Scientist: Which surface of the target does this nanobody cover?

Colleague: The target is the ribosomal silencing factor RsfS from a Chloroflexota bacterium. The binder covers a loop of mixed polar and hydrophobic residues, the neighboring strands and acidic turns, and the edge of a helix. All structures and gains or losses in binding here are computed from modelled interfaces, not measured.

Scientist: I have both chains, each numbered sequentially, without an antibody numbering scheme.

Target: MSTNSELNNSDLLLNANIDIAHNAVDILADRQVSDIVLLDLTELSAFADYFVIGTVDNIRQARAVIDSIQKNLQINGTRIRPEGDPESGWVLMDTQDGLIIHLFSLDTRYHYDLEGLWSHGKEIVRVQ

Starting nanobody: QVQLQESGGGLVQAGGSLRLSCAASGTTISTRVMGWYRQAPGKQREWVAGINSYGNTDYADFVKGRFTISRDNAKNTVFLQMNSLKPEDTAVYYCNRLRYGGRIADGPWGKGTQVTVSS

Predicted complex (target, then binder):
Amino acid sequence: MSTNSELNNSDLLLNANIDIAHNAVDILADRQVSDIVLLDLTELSAFADYFVIGTVDNIRQARAVIDSIQKNLQINGTRIRPEGDPESGWVLMDTQDGLIIHLFSLDTRYHYDLEGLWSHGKEIVRVQ
Amino acid sequence: QVQLQESGGGLVQAGGSLRLSCAASGTTISTRVMGWYRQAPGKQREWVAGINSYGNTDYADFVKGRFTISRDNAKNTVFLQMNSLKPEDTAVYYCNRLRYGGRIADGPWGKGTQVTVSS
Repeated sequence: MSTNSELNNSDLLLNANIDIAHNAVDILADRQVSDIVLLDLTELSAFADYFVIGTVDNIRQARAVIDSIQKNLQINGTRIRPEGDPESGWVLMDTQDGLIIHLFSLDTRYHYDLEGLWSHGKEIVRVQ
Repeated sequence: QVQLQESGGGLVQAGGSLRLSCAASGTTISTRVMGWYRQAPGKQREWVAGINSYGNTDYADFVKGRFTISRDNAKNTVFLQMNSLKPEDTAVYYCNRLRYGGRIADGPWGKGTQVTVSS
């Protein structure tokens, strides 16, 4: 009985992973982040299941988005620790549950071109 | 709290094989991006292999072709099959969540399992 419950719970948690990715998209959209992309890397990367990538216009917006993700994104008990700095134009938020959120300034997004690098990944969502 | 139990290590001659297991309690790891790390005496812990939640894998160059990471989500367990072992593979092996880019996880860490490869 516990084995079957564990399998059912595992399937539910995998569904929650993609749901968490969609929730991250919604949080970014609510904070007026532009050009939001959700990429499926499940068949391409051992380090991630999904990327969420978005463009912020300024440092204040970036900090508000980081705060909103930290407070409102529900993950399996793992605290999100931002890497990078809004002033650098790239902030990475690794949920440690397979979702990586990238916030870029426009220039830095163009420069690194993660979408081009991962162009074989399926684009699940694009907002704006 | 999360508890990670590594097992399967031992003493083996060069060219031999071992299979390591990582069982988790206190959390389900089936939705986690997981990895194996190793630490030789006096060295920093280093990434060895990774597997995302959906089974996609990658390896450090020094183990490619010799090691295979796998997972059994029903058993809440991750494995490392180690073939063609070399004395340089001697280390304590640990499993944990895999951070993006192979960065070392903060913990919690298990006690690890010792692998000793004699020449």

Each round is compared with the parent sequence, the best design up to that point. What does Thr57Ile in the binder's CDR2 do?

Colleague: It is predicted to destabilize the complex. Threonine and isoleucine both only graze target Ala46, so the extra hydrophobic surface finds little to cover. Elsewhere, binder Arg32 loses its hydrogen bond to the backbone of target Asn76, though the link is unclear.

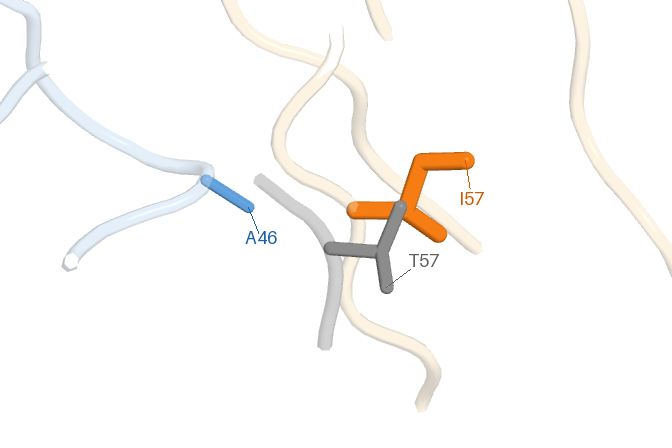
Thr57Ile beside target Ala46, with the old side chain gray, the new one orange and target residues blue. Dashes in these pictures mark polar contacts in a single prediction; the description keeps to bonds found in a majority of the models.

Scientist: And Gly102Val, in CDR3?

Colleague: That ranks far lower. The glycine lies lightly against target Phe47, and with valine there is no reliable binding pose. The loop may need glycine's backbone freedom or lack room for a branched side chain.

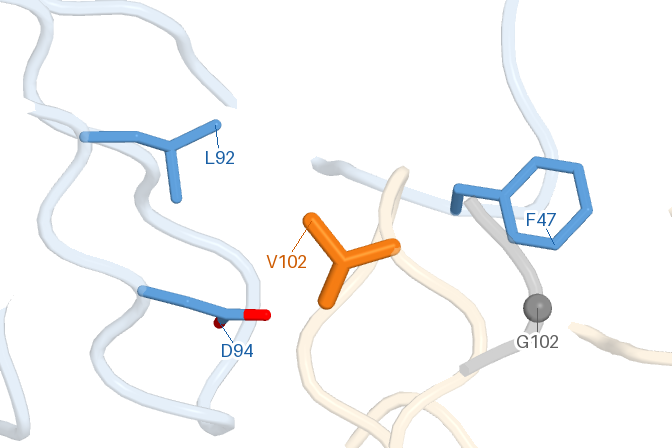
Gly102Val overlaid on the parent's pose, with target Phe47, Leu92 and Asp94.

Scientist: What about Gly50Thr in CDR2?

Colleague: It is predicted to be highly damaging. Gly50 only brushes target Ala46, yet threonine leaves the docking uncertain. Perhaps the absence of a side chain lets the target's loop come close.

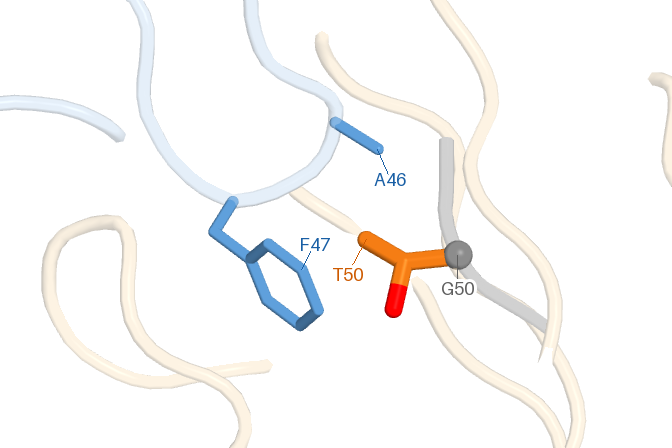
Gly50Thr overlaid on the parent's pose, with target Ala46 and Phe47.

Scientist: How does Gly101Tyr fare in CDR3?

Colleague: It is computed to be unfavorable. Gly101 makes marginal contact with target Phe47. A ring could in principle stack there, but the variant has no dependable pose, so a disturbed loop shape is only a guess.

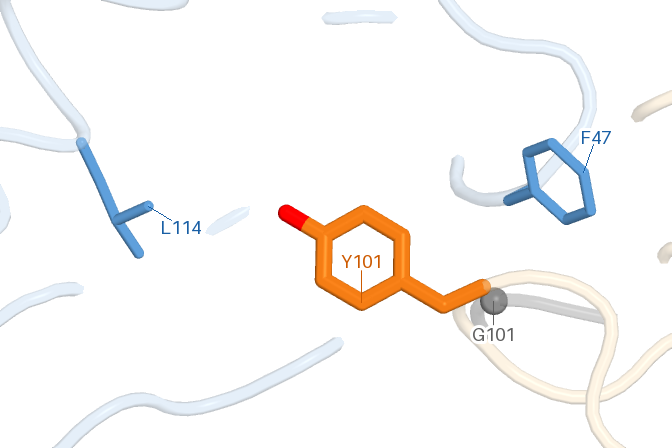
Gly101Tyr with target Phe47 and Leu114.

Scientist: Suppose CDR2 takes Gly50Arg?

Colleague: It ranks much lower. Glycine's light touch on target Ala46 gives way to an uncertain arrangement. Since a short polar side chain and a long charged one both fare badly, lack of space is the simplest inference.

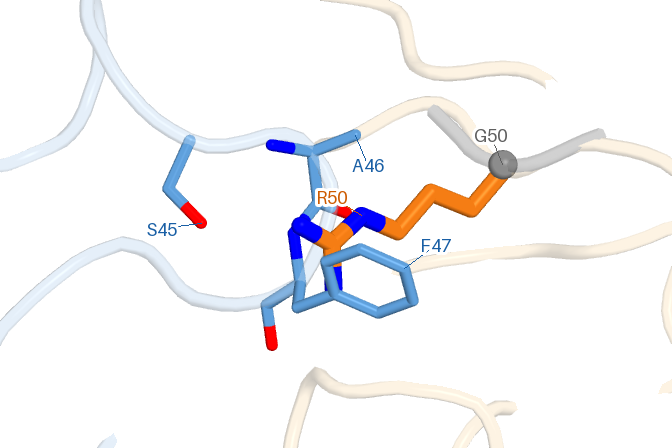
Gly50Arg overlaid on the parent's pose, with target Ser45, Ala46 and Phe47.

Scientist: What happens with Tyr54Phe, also in CDR2?

Colleague: It is predicted to destabilize the complex severely. The tyrosine nestles against target Leu14, Thr42, Asp49 and Tyr50, and hydrogen bonds to Tyr50. Phenylalanine lacks only the hydroxyl but yields no trustworthy pose, suggesting that this polar group helps anchor the ring.

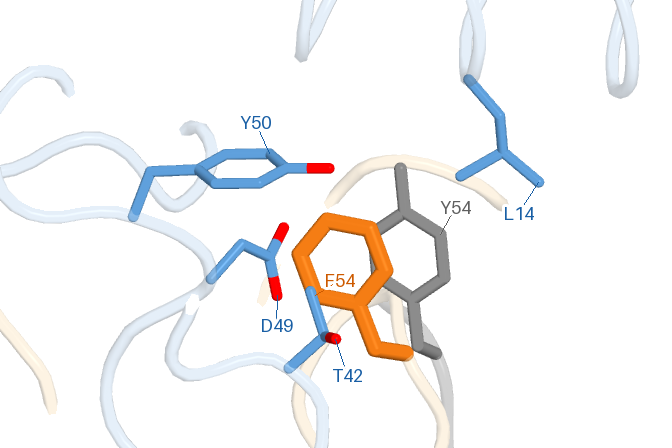
Tyr54Phe overlaid on the parent's pose, with target Leu14, Thr42, Asp49 and Tyr50.

Scientist: And Tyr54Leu?

Colleague: That is computed to be very unfavorable, again without a settled pose. Leucine has neither the flat ring nor a group to hydrogen bond with target Tyr50. Hydrophobicity alone seems insufficient for this partly polar site.

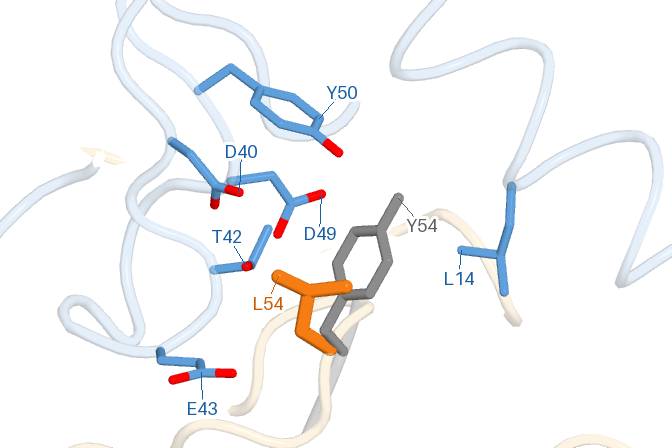
Tyr54Leu overlaid on the parent's pose, with target Leu14, Thr42, Asp49 and Tyr50.

Scientist: What does Arg97Glu do in CDR3?

Colleague: It ranks far lower. The arginine hydrogen bonds to target Thr78 and rests against Gln96, while the glutamate variant cannot be placed with confidence. A negative charge may be repelled by the target's nearby Asp97.

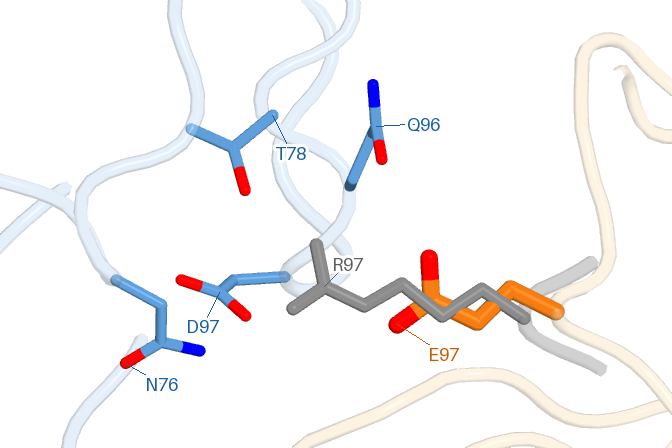
Arg97Glu with target Asn76, Thr78, Gln96 and Asp97.

Scientist: How about Asn52Met in CDR2?

Colleague: The change is predicted to be very damaging. Asn52 hydrogen bonds to the backbone of target Thr42, Ser45 and Ala48 and lies against Ala46. Methionine gives no convincing pose, probably because it cannot reproduce that network.

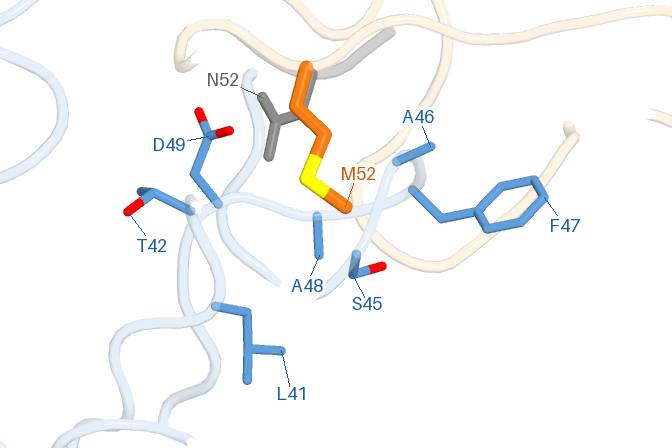
Asn52Met overlaid on the parent's pose, with target Thr42, Ser45, Ala46 and Ala48.

Scientist: And Arg32Lys, in CDR1?

Colleague: It is predicted to stabilize the complex, and this becomes the parent sequence. Arginine forms a salt bridge with target Asp97, packs against it and hydrogen bonds to the Asn76 backbone. Lysine keeps only the salt bridge. The charge pair appears sufficient, though the contacts do not explain the gain.

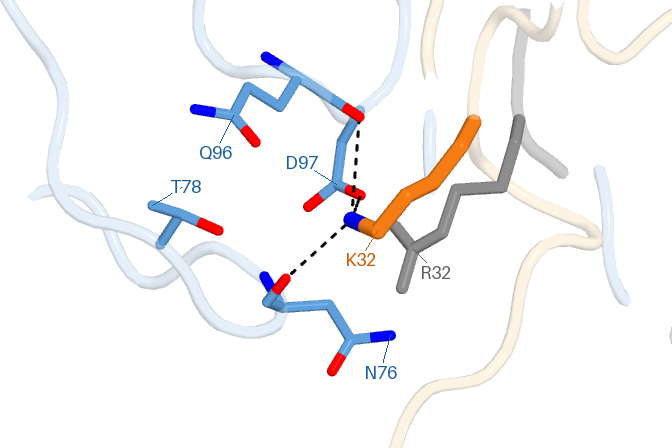
Arg32Lys with target Asn76, Thr78, Gln96 and Asp97.

Scientist: On that parent, what does Asn52Asp do?

Colleague: It is computed to be strongly unfavorable, with no clear pose. Aspartate has nearly asparagine's shape but, like methionine, cannot donate side-chain hydrogen bonds to the target's backbone carbonyls. That suggests the amide itself matters around target Thr42, Ser45 and Ala48.

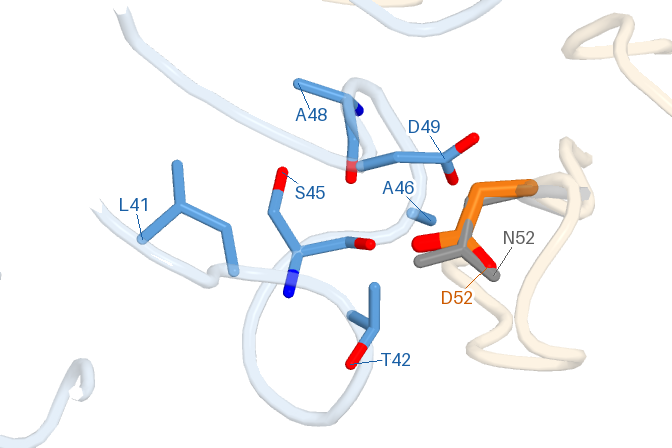
Asn52Asp overlaid on the parent's pose, with target Thr42, Ser45, Ala48 and Asp49.

Scientist: What comes of Leu98Gly in CDR3?

Colleague: It is predicted to be advantageous and joins Lys32 in the parent sequence. Leucine packs against target Phe47, whereas glycine makes no lasting contact, and binder Tyr100 also stops leaning on Phe47. These losses cannot account for the improvement. Possibly the loop settles more easily without the bulk.

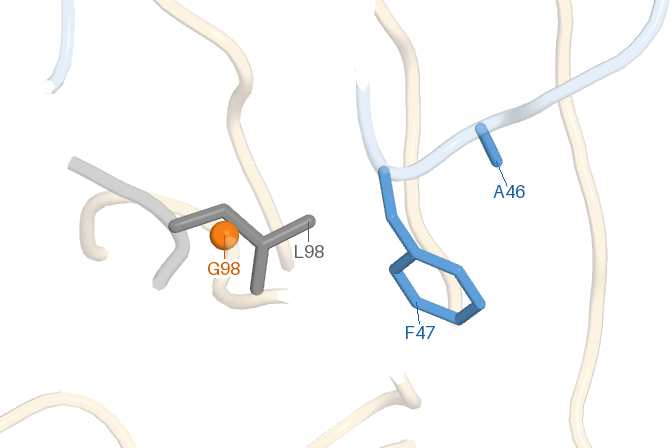
Leu98Gly with target Ala46 and Phe47.

Scientist: And Tyr54Thr in CDR2?

Colleague: It ranks much lower. Threonine touches target Thr42 and hydrogen bonds to its backbone, but misses Leu14, Asp49 and Tyr50. Binder Asn56 trades its hold on target Ser45 for a hydrogen bond to the Glu43 backbone, and binder Thr31 stops packing against target Asn17. New contacts from binder Asn52 to target Ser45 and binder Arg99 to target Gln96 do not compensate. Position 54 seems to need ring and hydroxyl together.

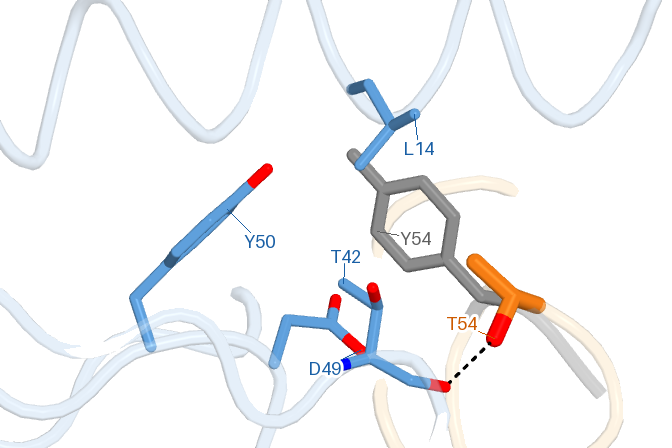
Tyr54Thr with target Leu14, Thr42, Asp49 and Tyr50.

Scientist: How does Asn56Phe fare in the same loop?

Colleague: It is computed to be favorable and is carried forward. In the current parent, asparagine lies along target Glu43, Leu44 and Ser45, hydrogen bonding to the backbone of the latter two. Phenylalanine gives up those bonds but covers the same stretch and reaches Ala46. Broader packing plausibly outweighs polar bonds that water could also supply.

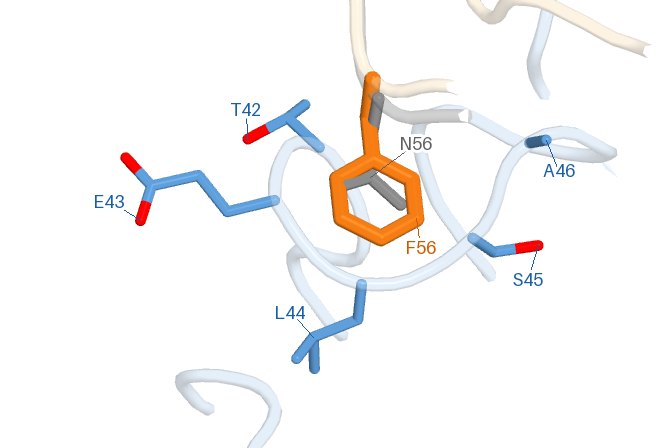
Asn56Phe with target Thr42, Glu43, Leu44, Ser45 and Ala46.

Scientist: What about Arg97Asn in CDR3?

Colleague: It is predicted to be tolerated, ranking about level, so the parent keeps arginine. That arginine now hydrogen bonds to target Gln96 and packs against it, and asparagine retains just the hydrogen bond. Taken with the glutamate result, positive charge looks optional here and negative charge unwelcome.

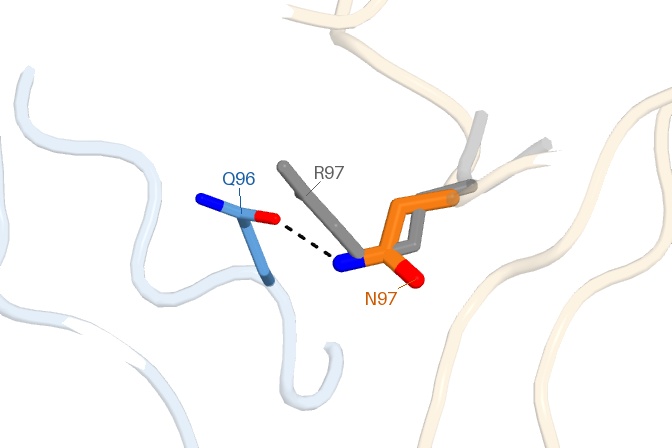
Arg97Asn with target Gln96.

Scientist: And Lys32His in CDR1?

Colleague: It is predicted to destabilize the complex, so lysine stays. The salt bridge to target Asp97 becomes a hydrogen bond. Histidine is shorter and mostly uncharged at neutral pH, which probably makes it a poorer partner for the carboxylate.

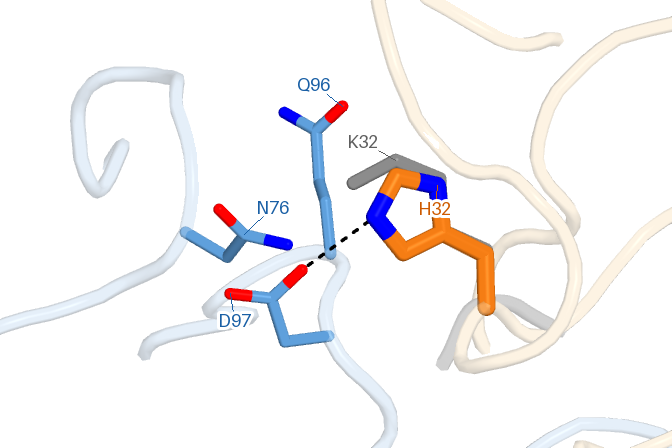
Lys32His with target Asn76, Gln96 and Asp97.

Scientist: What does Arg103His do in CDR3?

Colleague: It is computed to be roughly neutral, and the parent is unchanged. Arginine forms a salt bridge with target Glu83, while histidine has no persistent contact. Binder Arg99 also pairs with Glu83 in the parent, which may make Arg103 dispensable.

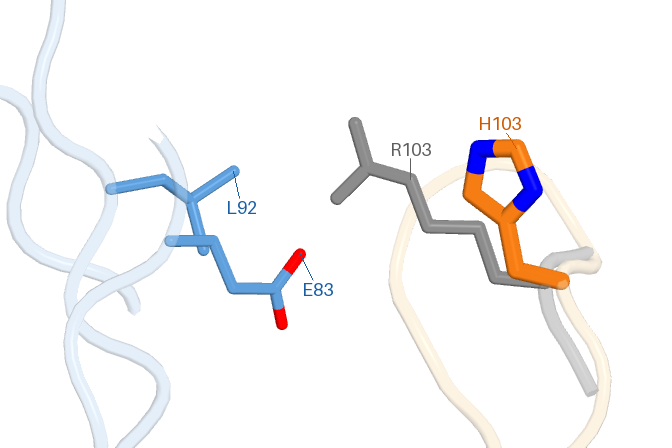
Arg103His with target Glu83 and Leu92.

Scientist: Which design comes out best overall?

Colleague: The one combining Arg32Lys, Leu98Gly and Asn56Phe. It ranks far higher than the start, and its interface is predicted with confidence.

Its sequence: QVQLQESGGGLVQAGGSLRLSCAASGTTISTKVMGWYRQAPGKQREWVAGINSYGFTDYADFVKGRFTISRDNAKNTVFLQMNSLKPEDTAVYYCNRGRYGGRIADGPWGKGTQVTVSS

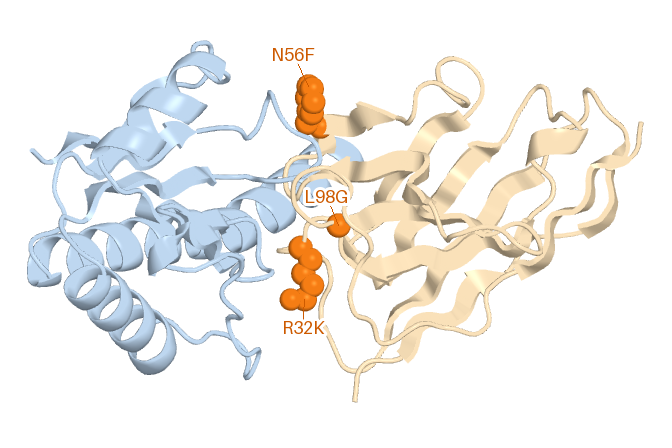
The final complex, with the target pale blue, the binder pale orange and side chains that differ from the start as orange spheres.

Scientist: So what does this target want from a binder?

Colleague: The predictions favor a close fit between CDR2 and the target loop from Thr42 to Asp49. That means an amide at binder position 52 for the loop's backbone, tyrosine at 54 against target Leu14 and Tyr50, and phenylalanine at 56 along target Glu43 to Ala46. They also favor lysine at binder position 32 opposite target Asp97, and glycine over leucine at 98.

Other modelled contacts involve positions that are never varied. Binder Ser53 hydrogen bonds to target Asp49, binder Val33 and Trp47 cover target Phe47, and binder Tyr100 meets target Phe51, Leu92 and Ile100. Binder Arg99 and Asp106 pair with target Glu83 and Arg81, respectively.

Binder positions 97 and 103 allow some variation. The predictions argue against adding bulk at binder Gly50, Gly101 or Gly102, isoleucine at 57, an acid at 52 or 97, and taking either the ring or the hydroxyl from Tyr54.